Engineer: The target is a bacterial BrnT family toxin: MKIAGFDWDEGNWPKCGKHGVSRDEIEQVLLGTPAVMPDSTQDEPRMRAIGKTDVGRYAFLVFMLRKKDEKTWLRPISARYMHQKEVSHYENQI

The starting nanobody is: DVQLVESGGGLVQPGGSLRLSCVASGFSISNYAVGWVRQAPGKGLEWVSEITFLGVDFYADSVKGRFAISRDNAKNTLYLQMNRLKPEDTAVYYCARGELGYGDIEYAGQGTQVTVSS

Predicted complex (target, then binder):
């Protein structure tokens, strides 16, 4: 799958950052090697990802794929840092 | 359509127990943060408990140690076991779904009344 970039507009920013994760940090997570959670339904349009910012802080993201001009764009929807209890749980499973 | 239907509320004496249920439809509870909020008479909404989509549970300090949240993904049902109930726990309890969790409510049910008599 070819990803052309990020799809940001007034519909998702600054709303996506309301919990304190910066736009740069969201992009760091999605451009890294995030764990993208399996879709438990075929009709779920939103995808969920866990990954680290450049400084190593875990974040949980919700995003969509948007098709524009025959290219696929990442559209972030919401983001938050993970609580340490969640980080510990996640790391014990991998 | 997303629906959340709470049940299991009632009248109970201080020190008693109740188990609330919330049947979800229109989505899989394993994909979302799901939890409970409550509203005491004349007060605003108070976050009570949630399970994040990773299956990690969290509690408000006022209920920690007394309430236990759980889910049954096969039945698409969320539960709240409430033990050692106090008059302060009297409220309408709402089952809620959030995308991120931590009080981020997208949908809530109609609520179930819990009354702890003095």
């Amino acid at each position: 799958m070819k990803i052309a970039g990020f799809d940001w507009d007034e519909g998702n920013w600054p709303k996506c950052g309301k919990h304190g994760v910066s736009r740069d940090e969201i992009e760091q997570v999605l451009l890294g090697t995030p764990a993208v959670m399996p879709d438990s339904t075929q009709d779920e349009p939103r995808m969920r990802a866990i990954g680290k910012t450049d400084v190593g802080r875990y974040a949980f993201l919700v995003f969509m794929l948007r098709k524009k001009d025959e290219k696929t764009w990442l559209r972030p929807i919401s983001a938050r840092y993970m609580h340490q209890k969640e980080v510990s749980h996640y790391e014990n499973q991998i | 359509d997303v629906q959340l239907v709470e049940s299991g509320g009632g009248l109970v004496q201080p020190g008693g127990s109740l188990r609330l249920s919330c049947v979800a439809s229109g989505f899989s509870i394993s994909n979302y943060a799901v939890g409970w909020v409550r509203q005491a008479p004349g007060k605003g909404l108070e976050w009570v408990s949630e399970i994040t989509f990773l299956g990690v549970d969290f509690y408000a300090d006022s209920v920690k140690g007394r309430f236990a949240i759980s889910r049954d993904n096969a039945k698409n049902t969320l539960y709240l076991q409430m033990n050692r109930l106090k008059p302060e726990d009297t409220a309408v309890y709402y089952c809620a779904r959030g995308e991120l969790g931590y009080g981020d409510i997208e949908y809530a049910g109609q609520g179930t009344q819990v009354t702890v008599s003095s």

How does it sit on the toxin?

Analyst: All structures and outcomes here are computed rather than measured, with each effect judged from a predicted interface. Numbering is sequential along each chain, not an antibody scheme.

Binder Phe53 lies on a hydrophobic patch of target Met37, Ile50 and Phe60. Binder Thr52, Leu54, Val56 and Phe58 line the target helix carrying Lys85, Glu86 and His89. Binder Asn31 and Tyr32 hydrogen-bond to a target loop at Ser40 and Glu44, while binder Glu99 and Asp104 form salt bridges with target Arg46 and Lys18.

Engineer: What do Asn31Glu and Tyr32Gln do together?

Analyst: They are expected to enhance affinity, and this becomes the current lead. Glu31 keeps a hydrogen bond to target Ser40, adds one to its backbone and lies along Pro38 and Asp39, despite the latter's matching charge. Gln32 bonds to target Asp39, where tyrosine reached Glu44. A closer fit to this loop may explain the gain, which belongs to the pair.

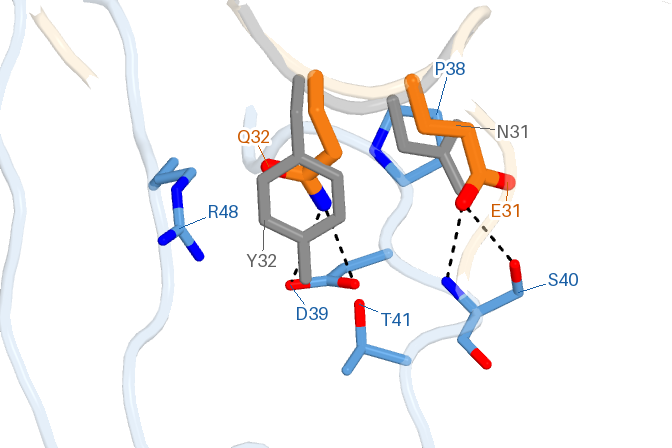
Asn31Glu and Tyr32Gln near target Asp39 and Ser40, the old binder overlaid on the new pose, with old side chains gray, new ones orange and target residues blue. Dashes in these pictures mark polar contacts in a single prediction; only those that persist from model to model count as bonds in the text.

Engineer: And Glu31Leu with Phe58Lys?

Analyst: Predicted affinity is far lower, so neither is kept. The variant has no reliable placement, leaving only inference: leucine cannot make glutamate's side-chain bonds to target Ser40, and lysine would put a positive charge where the ring rested against target Lys85.

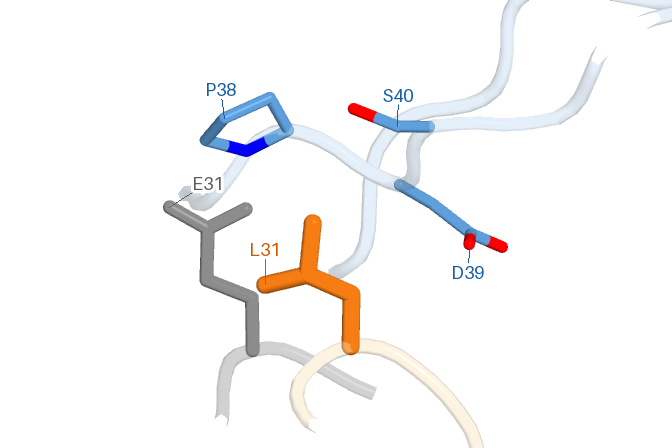
Glu31Leu beside target Pro38, Asp39 and Ser40.

Engineer: What if Glu31Leu comes with Ser28Phe instead?

Analyst: This underperforms badly in silico and is dropped. Binder Ser28 only grazed target Ser40, whereas Glu31 hydrogen-bonded to it. The new pose is uncertain, but the shared mutation casts suspicion on Leu31.

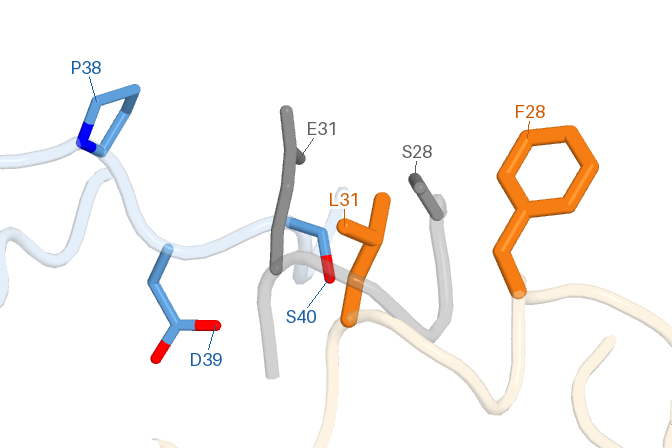
Glu31Leu and Ser28Phe with target Pro38, Asp39 and Ser40.

Engineer: How does Phe53Ile fare?

Analyst: The modelled interaction gets stronger, and Ile53 joins the current lead. It touches target Met37, Arg48 and Phe60 just as phenylalanine did. A smaller, branched hydrophobe may fit more comfortably, though the contacts alone don't explain the gain.

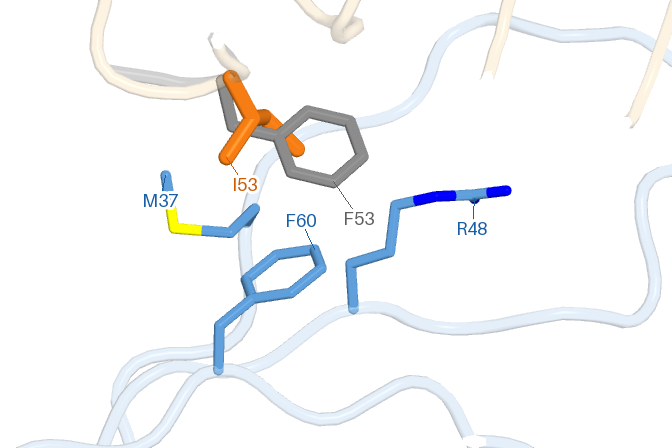
Phe53Ile against target Met37, Arg48 and Phe60.

Engineer: Next door, what about Leu54Asp?

Analyst: It is expected to reduce affinity sharply, so leucine stays. Leu54 nestled among target Ile50, Met82, Glu86 and Tyr90. The variant cannot be placed with confidence, but burying a carboxylate in that largely nonpolar site, beside Glu86, is probably costly.

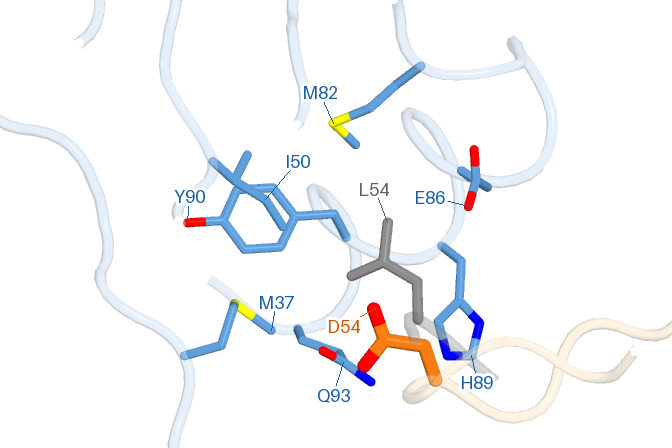
Leu54Asp overlaid on the earlier pose, near target Ile50, Met82, Glu86 and Tyr90.

Engineer: What happens with Glu31His and Ile53Phe?

Analyst: The modelled interaction gets much weaker, and both are discarded. His31 makes no lasting contact where glutamate held the target loop. Phe53 meets target Ile50 and Phe60, giving up Met37 and Arg48, and binder Arg97 loses its salt bridge to target Glu44. Undoing the isoleucine gain and releasing the loop plausibly both contribute.

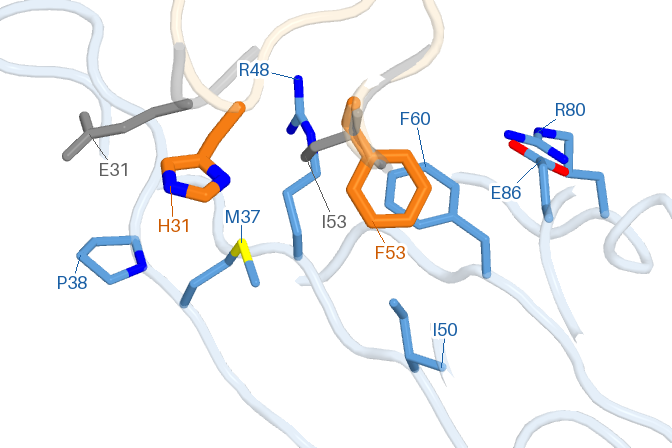
Ile53Phe and Glu31His with target Met37, Pro38, Ile50 and Phe60.

Engineer: And Phe58Leu alone?

Analyst: Predicted affinity is lower, so Phe58 remains. Leucine still touches target His83 and Lys85, but binder Glu31 slips off target Pro38 and Asp39. The smaller side chain may seat the binder differently.

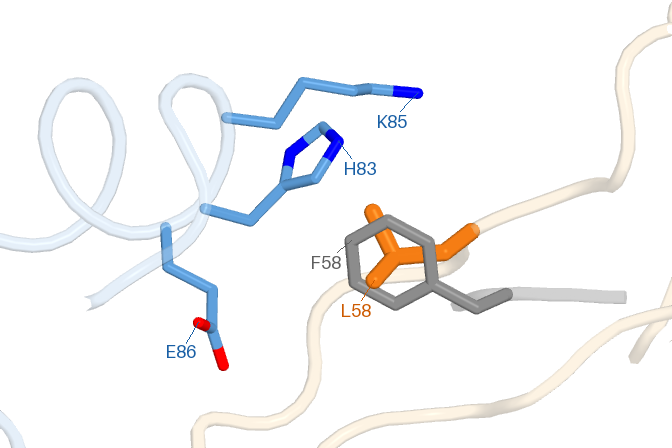
Phe58Leu beside target His83, Lys85 and Glu86.

Engineer: What does Gly101Glu do?

Analyst: It outperforms the current lead in silico and is carried forward. Glycine had no stable partner, whereas Glu101 hydrogen-bonds to target His83. Binder Phe58 also gains contact with target Glu86, while binder Leu54 leaves target Met82. The benefit could come from the new bond or from a less flexible loop.

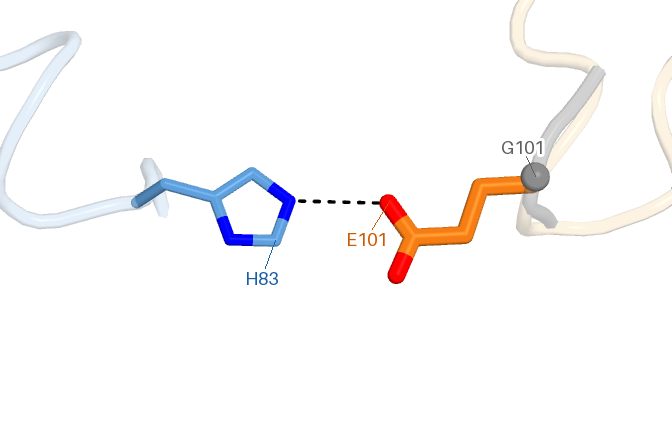
Gly101Glu next to target His83.

Engineer: How about Leu54Val with Tyr102Phe?

Analyst: Predicted affinity is higher, and both enter the current lead. Val54 lets go of target Ile50 but retains Glu86, Tyr90 and a backbone hydrogen bond to His89. Phe102 keeps tyrosine's contacts with target His19 and Arg80, losing the bond to His83. Binder Ile53 also leaves target Arg48. Trimming may ease the fit, but this step cannot apportion credit.

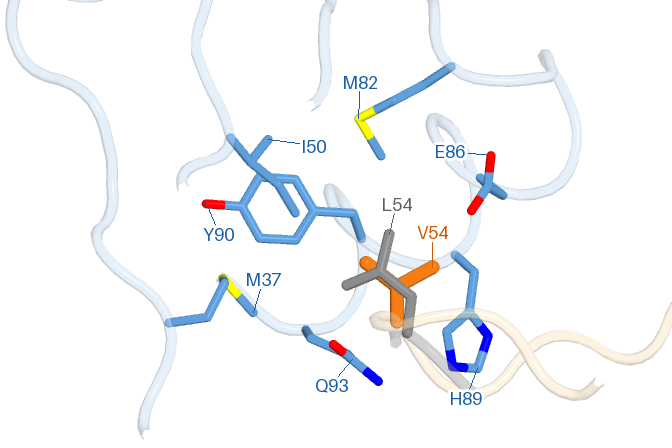
Leu54Val among target Ile50, Glu86, His89 and Tyr90.

Engineer: What about Gln32Tyr and Val54Leu?

Analyst: Together they are expected to reduce affinity greatly, and neither is adopted. Gln32 hydrogen-bonded to target Asp39 and Arg48; tyrosine keeps the first bond but merely leans on Arg48 and Thr41. Leu54 regains target Ile50, while binder Tyr107 loses its bond to target Glu44. The extra bulk seems to buy packing at the expense of polar contacts.

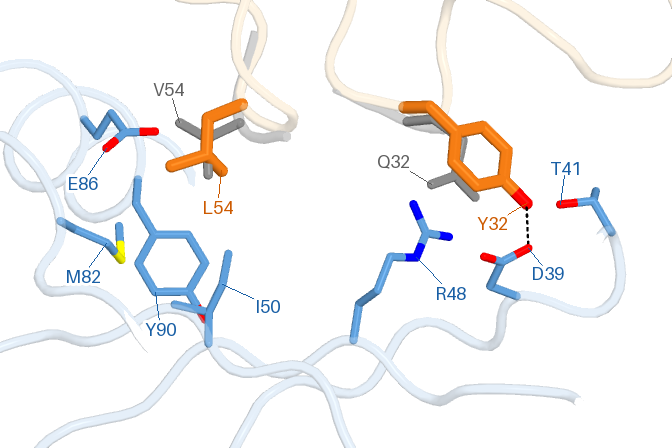
Val54Leu and Gln32Tyr with target Asp39, Thr41, Arg48 and Ile50.

Engineer: And Ile53Met with Gly55His?

Analyst: That pair underperforms heavily in silico, leaving the current lead unchanged. Met53 adds target Arg48 to isoleucine's Met37 and Phe60. His55 skims target His89, as glycine did, and also Gln93. Binder Glu106 loses target Arg46, and binder Tyr107 loses target Glu44, so either larger residue may be shifting the binder.

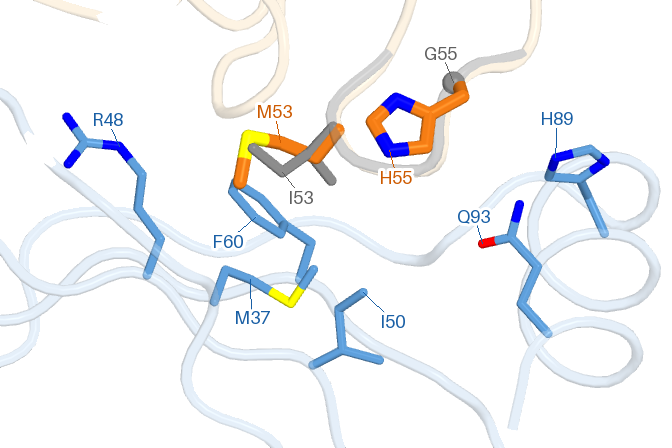
Ile53Met and Gly55His near target Met37, Arg48, Phe60, His89 and Gln93.

Engineer: How does Phe58Leu behave in the current lead?

Analyst: Predicted affinity is about the same, and phenylalanine is retained. Leucine keeps target His83 but loses Lys85 and Glu86. The contacts don't explain why it is tolerated now; its effect apparently depends on the surrounding sequence.

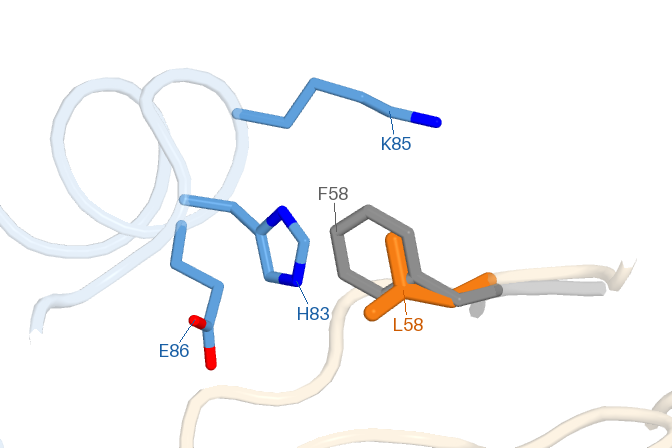
Phe58Leu with target His83, Lys85 and Glu86.

Engineer: What comes of Glu31Leu plus Glu106Ile?

Analyst: The modelled interaction gets far weaker, so both glutamates stay. Leu31 touches target Ser40 and makes a backbone bond to Arg48, but the hydrogen bonds to Ser40 vanish. Ile106 forfeits a salt bridge with target Arg48 and scarcely reaches Arg46. Both losses could matter on so polar a surface.

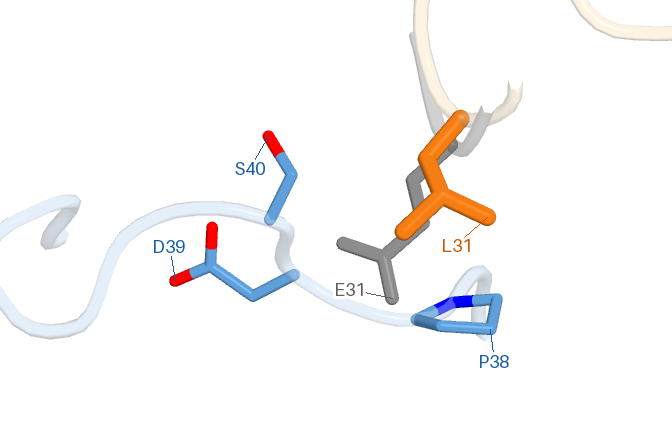
Glu31Leu against target Pro38, Asp39 and Ser40.

Engineer: And Phe27Leu with Phe102Pro?

Analyst: Predicted affinity is much lower, and the pair is rejected. No dependable pose emerges. Binder Phe27 rested on target Thr41, and binder Phe102 on target His19 and Arg80, with a backbone bond to His19. Proline removes the aromatic ring and constrains the backbone, a plausible cause, although Leu27 may contribute.

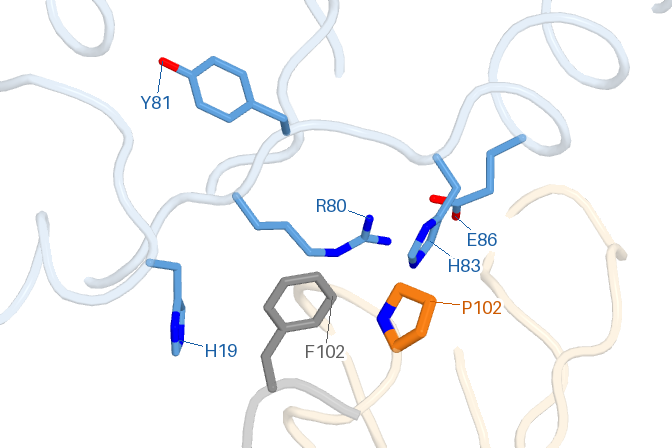
Phe102Pro overlaid on the earlier pose, near target His19 and Arg80.

Engineer: What does Glu101Phe change?

Analyst: It performs about equally in silico, so Glu101 stays. Phenylalanine loses the bond to target His83 and finds no steady replacement. That bond therefore looks dispensable, and the earlier gain may owe more to replacing glycine.

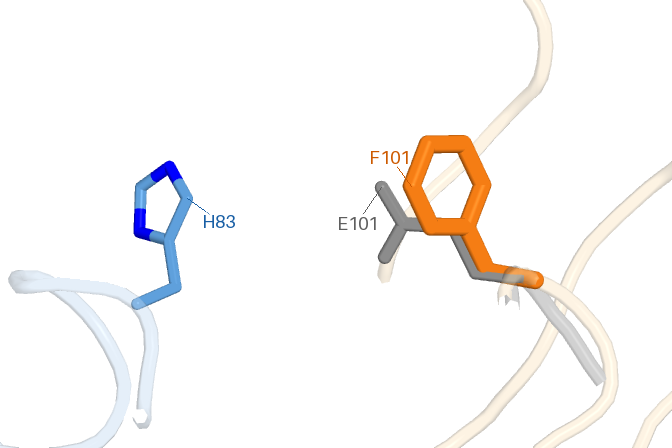
Glu101Phe beside target His83.

Engineer: How about Phe102Thr and Tyr107Thr?

Analyst: They are expected to reduce affinity steeply and are set aside. The binder's placement becomes uncertain. Threonine is probably too short either to cover target His19 and Arg80 as Phe102 did, or to reach target Glu44 as Tyr107 did.

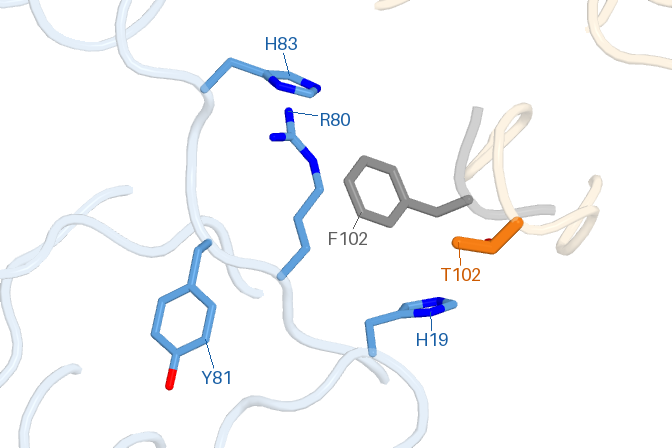
Phe102Thr overlaid on the earlier pose, with target His19, Arg80, Tyr81 and His83.

Engineer: What about Gln32Tyr by itself?

Analyst: It underperforms in silico, so glutamine is kept. Tyrosine again bonds to target Asp39 but trades the Arg48 hydrogen bond for packing. Binder Phe27 and Glu31 lose target Thr41 and Pro38, respectively. The slimmer amide appears to suit this polar junction better.

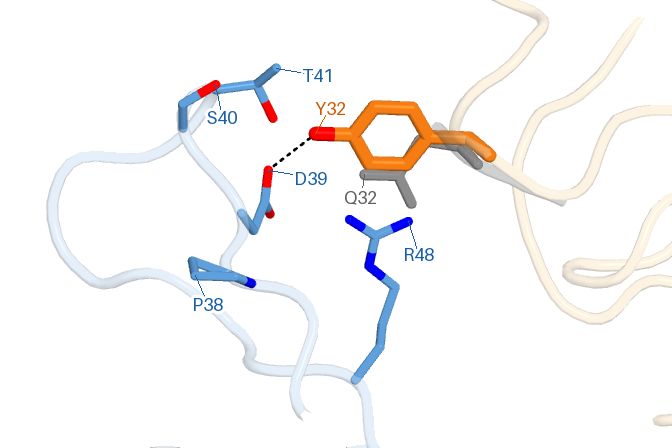
Gln32Tyr among target Pro38, Asp39, Thr41 and Arg48.

Engineer: And Val56Tyr?

Analyst: The modelled interaction gets much weaker, and valine stays. Val56 sat against target Lys85, Glu86 and His89. There is no trustworthy pose for tyrosine, but its ring probably cannot fit so close to the helix.

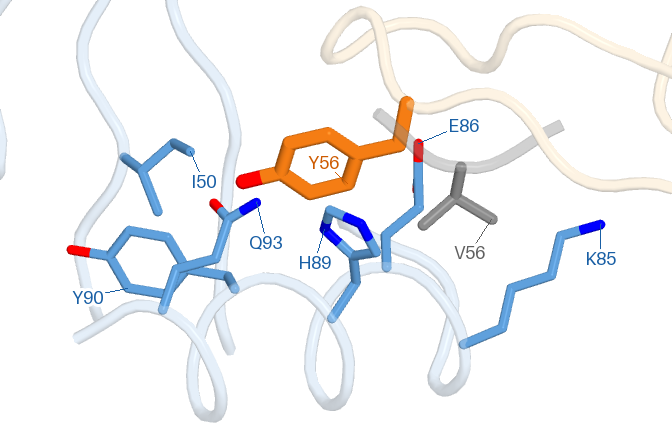
Val56Tyr near target Lys85, Glu86 and His89.

Engineer: What does Val54Leu do alone?

Analyst: Predicted affinity is lower, so Val54 holds. Leucine keeps valine's partners and adds target Ile50, while binder Ile53 regains target Arg48. This isolates a preference for valine despite leucine's extra contacts, perhaps because the shorter side chain sits with less strain.

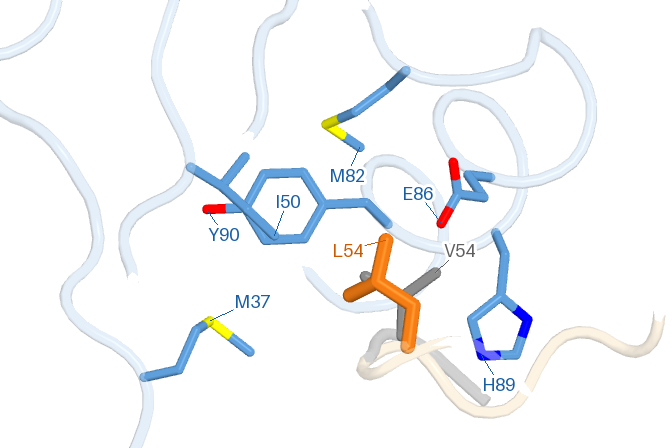
Val54Leu with target Ile50, Glu86, His89 and Tyr90.

Engineer: Which design is best overall?

Analyst: The one carrying Asn31Glu, Tyr32Gln, Phe53Ile, Leu54Val, Gly101Glu and Tyr102Phe, whose predicted affinity is far higher than the starting design's: DVQLVESGGGLVQPGGSLRLSCVASGFSISEQAVGWVRQAPGKGLEWVSEITIVGVDFYADSVKGRFAISRDNAKNTLYLQMNRLKPEDTAVYYCARGELEFGDIEYAGQGTQVTVSS

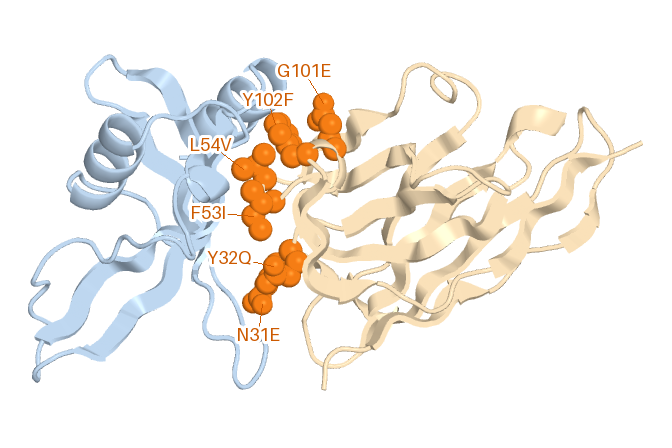
The final complex, with the target pale blue, the binder pale orange and side chains that differ from the start as orange spheres.

Engineer: So what does this target want from a binder?

Analyst: The predictions favor compact hydrophobic side chains against its nonpolar patch and helix: binder Ile53 on target Met37 and Phe60, and binder Val54 and Val56 around target Glu86. Along the target's polar loop and Arg48, they favor the hydrogen bonding of binder Glu31 and Gln32, although position 31 is never changed alone.

They also favor keeping an aromatic ring at binder position 102 against target His19 and Arg80, binder Glu106 paired with target Arg48, and binder Tyr107 reaching target Glu44, all on evidence from paired mutations. Binder Glu99 and Asp104 form salt bridges with target Arg80 and Lys18, but their importance is untested. Binder position 101 accepts glutamate or phenylalanine, while phenylalanine is the safer choice at 58.

The changes to avoid, by these predictions, are a negative charge at binder position 54, extra bulk at 32, 53, 54 or 56, and hydrophobic replacements for the glutamates at 31 and 106. Touching more of the target does not by itself raise predicted affinity.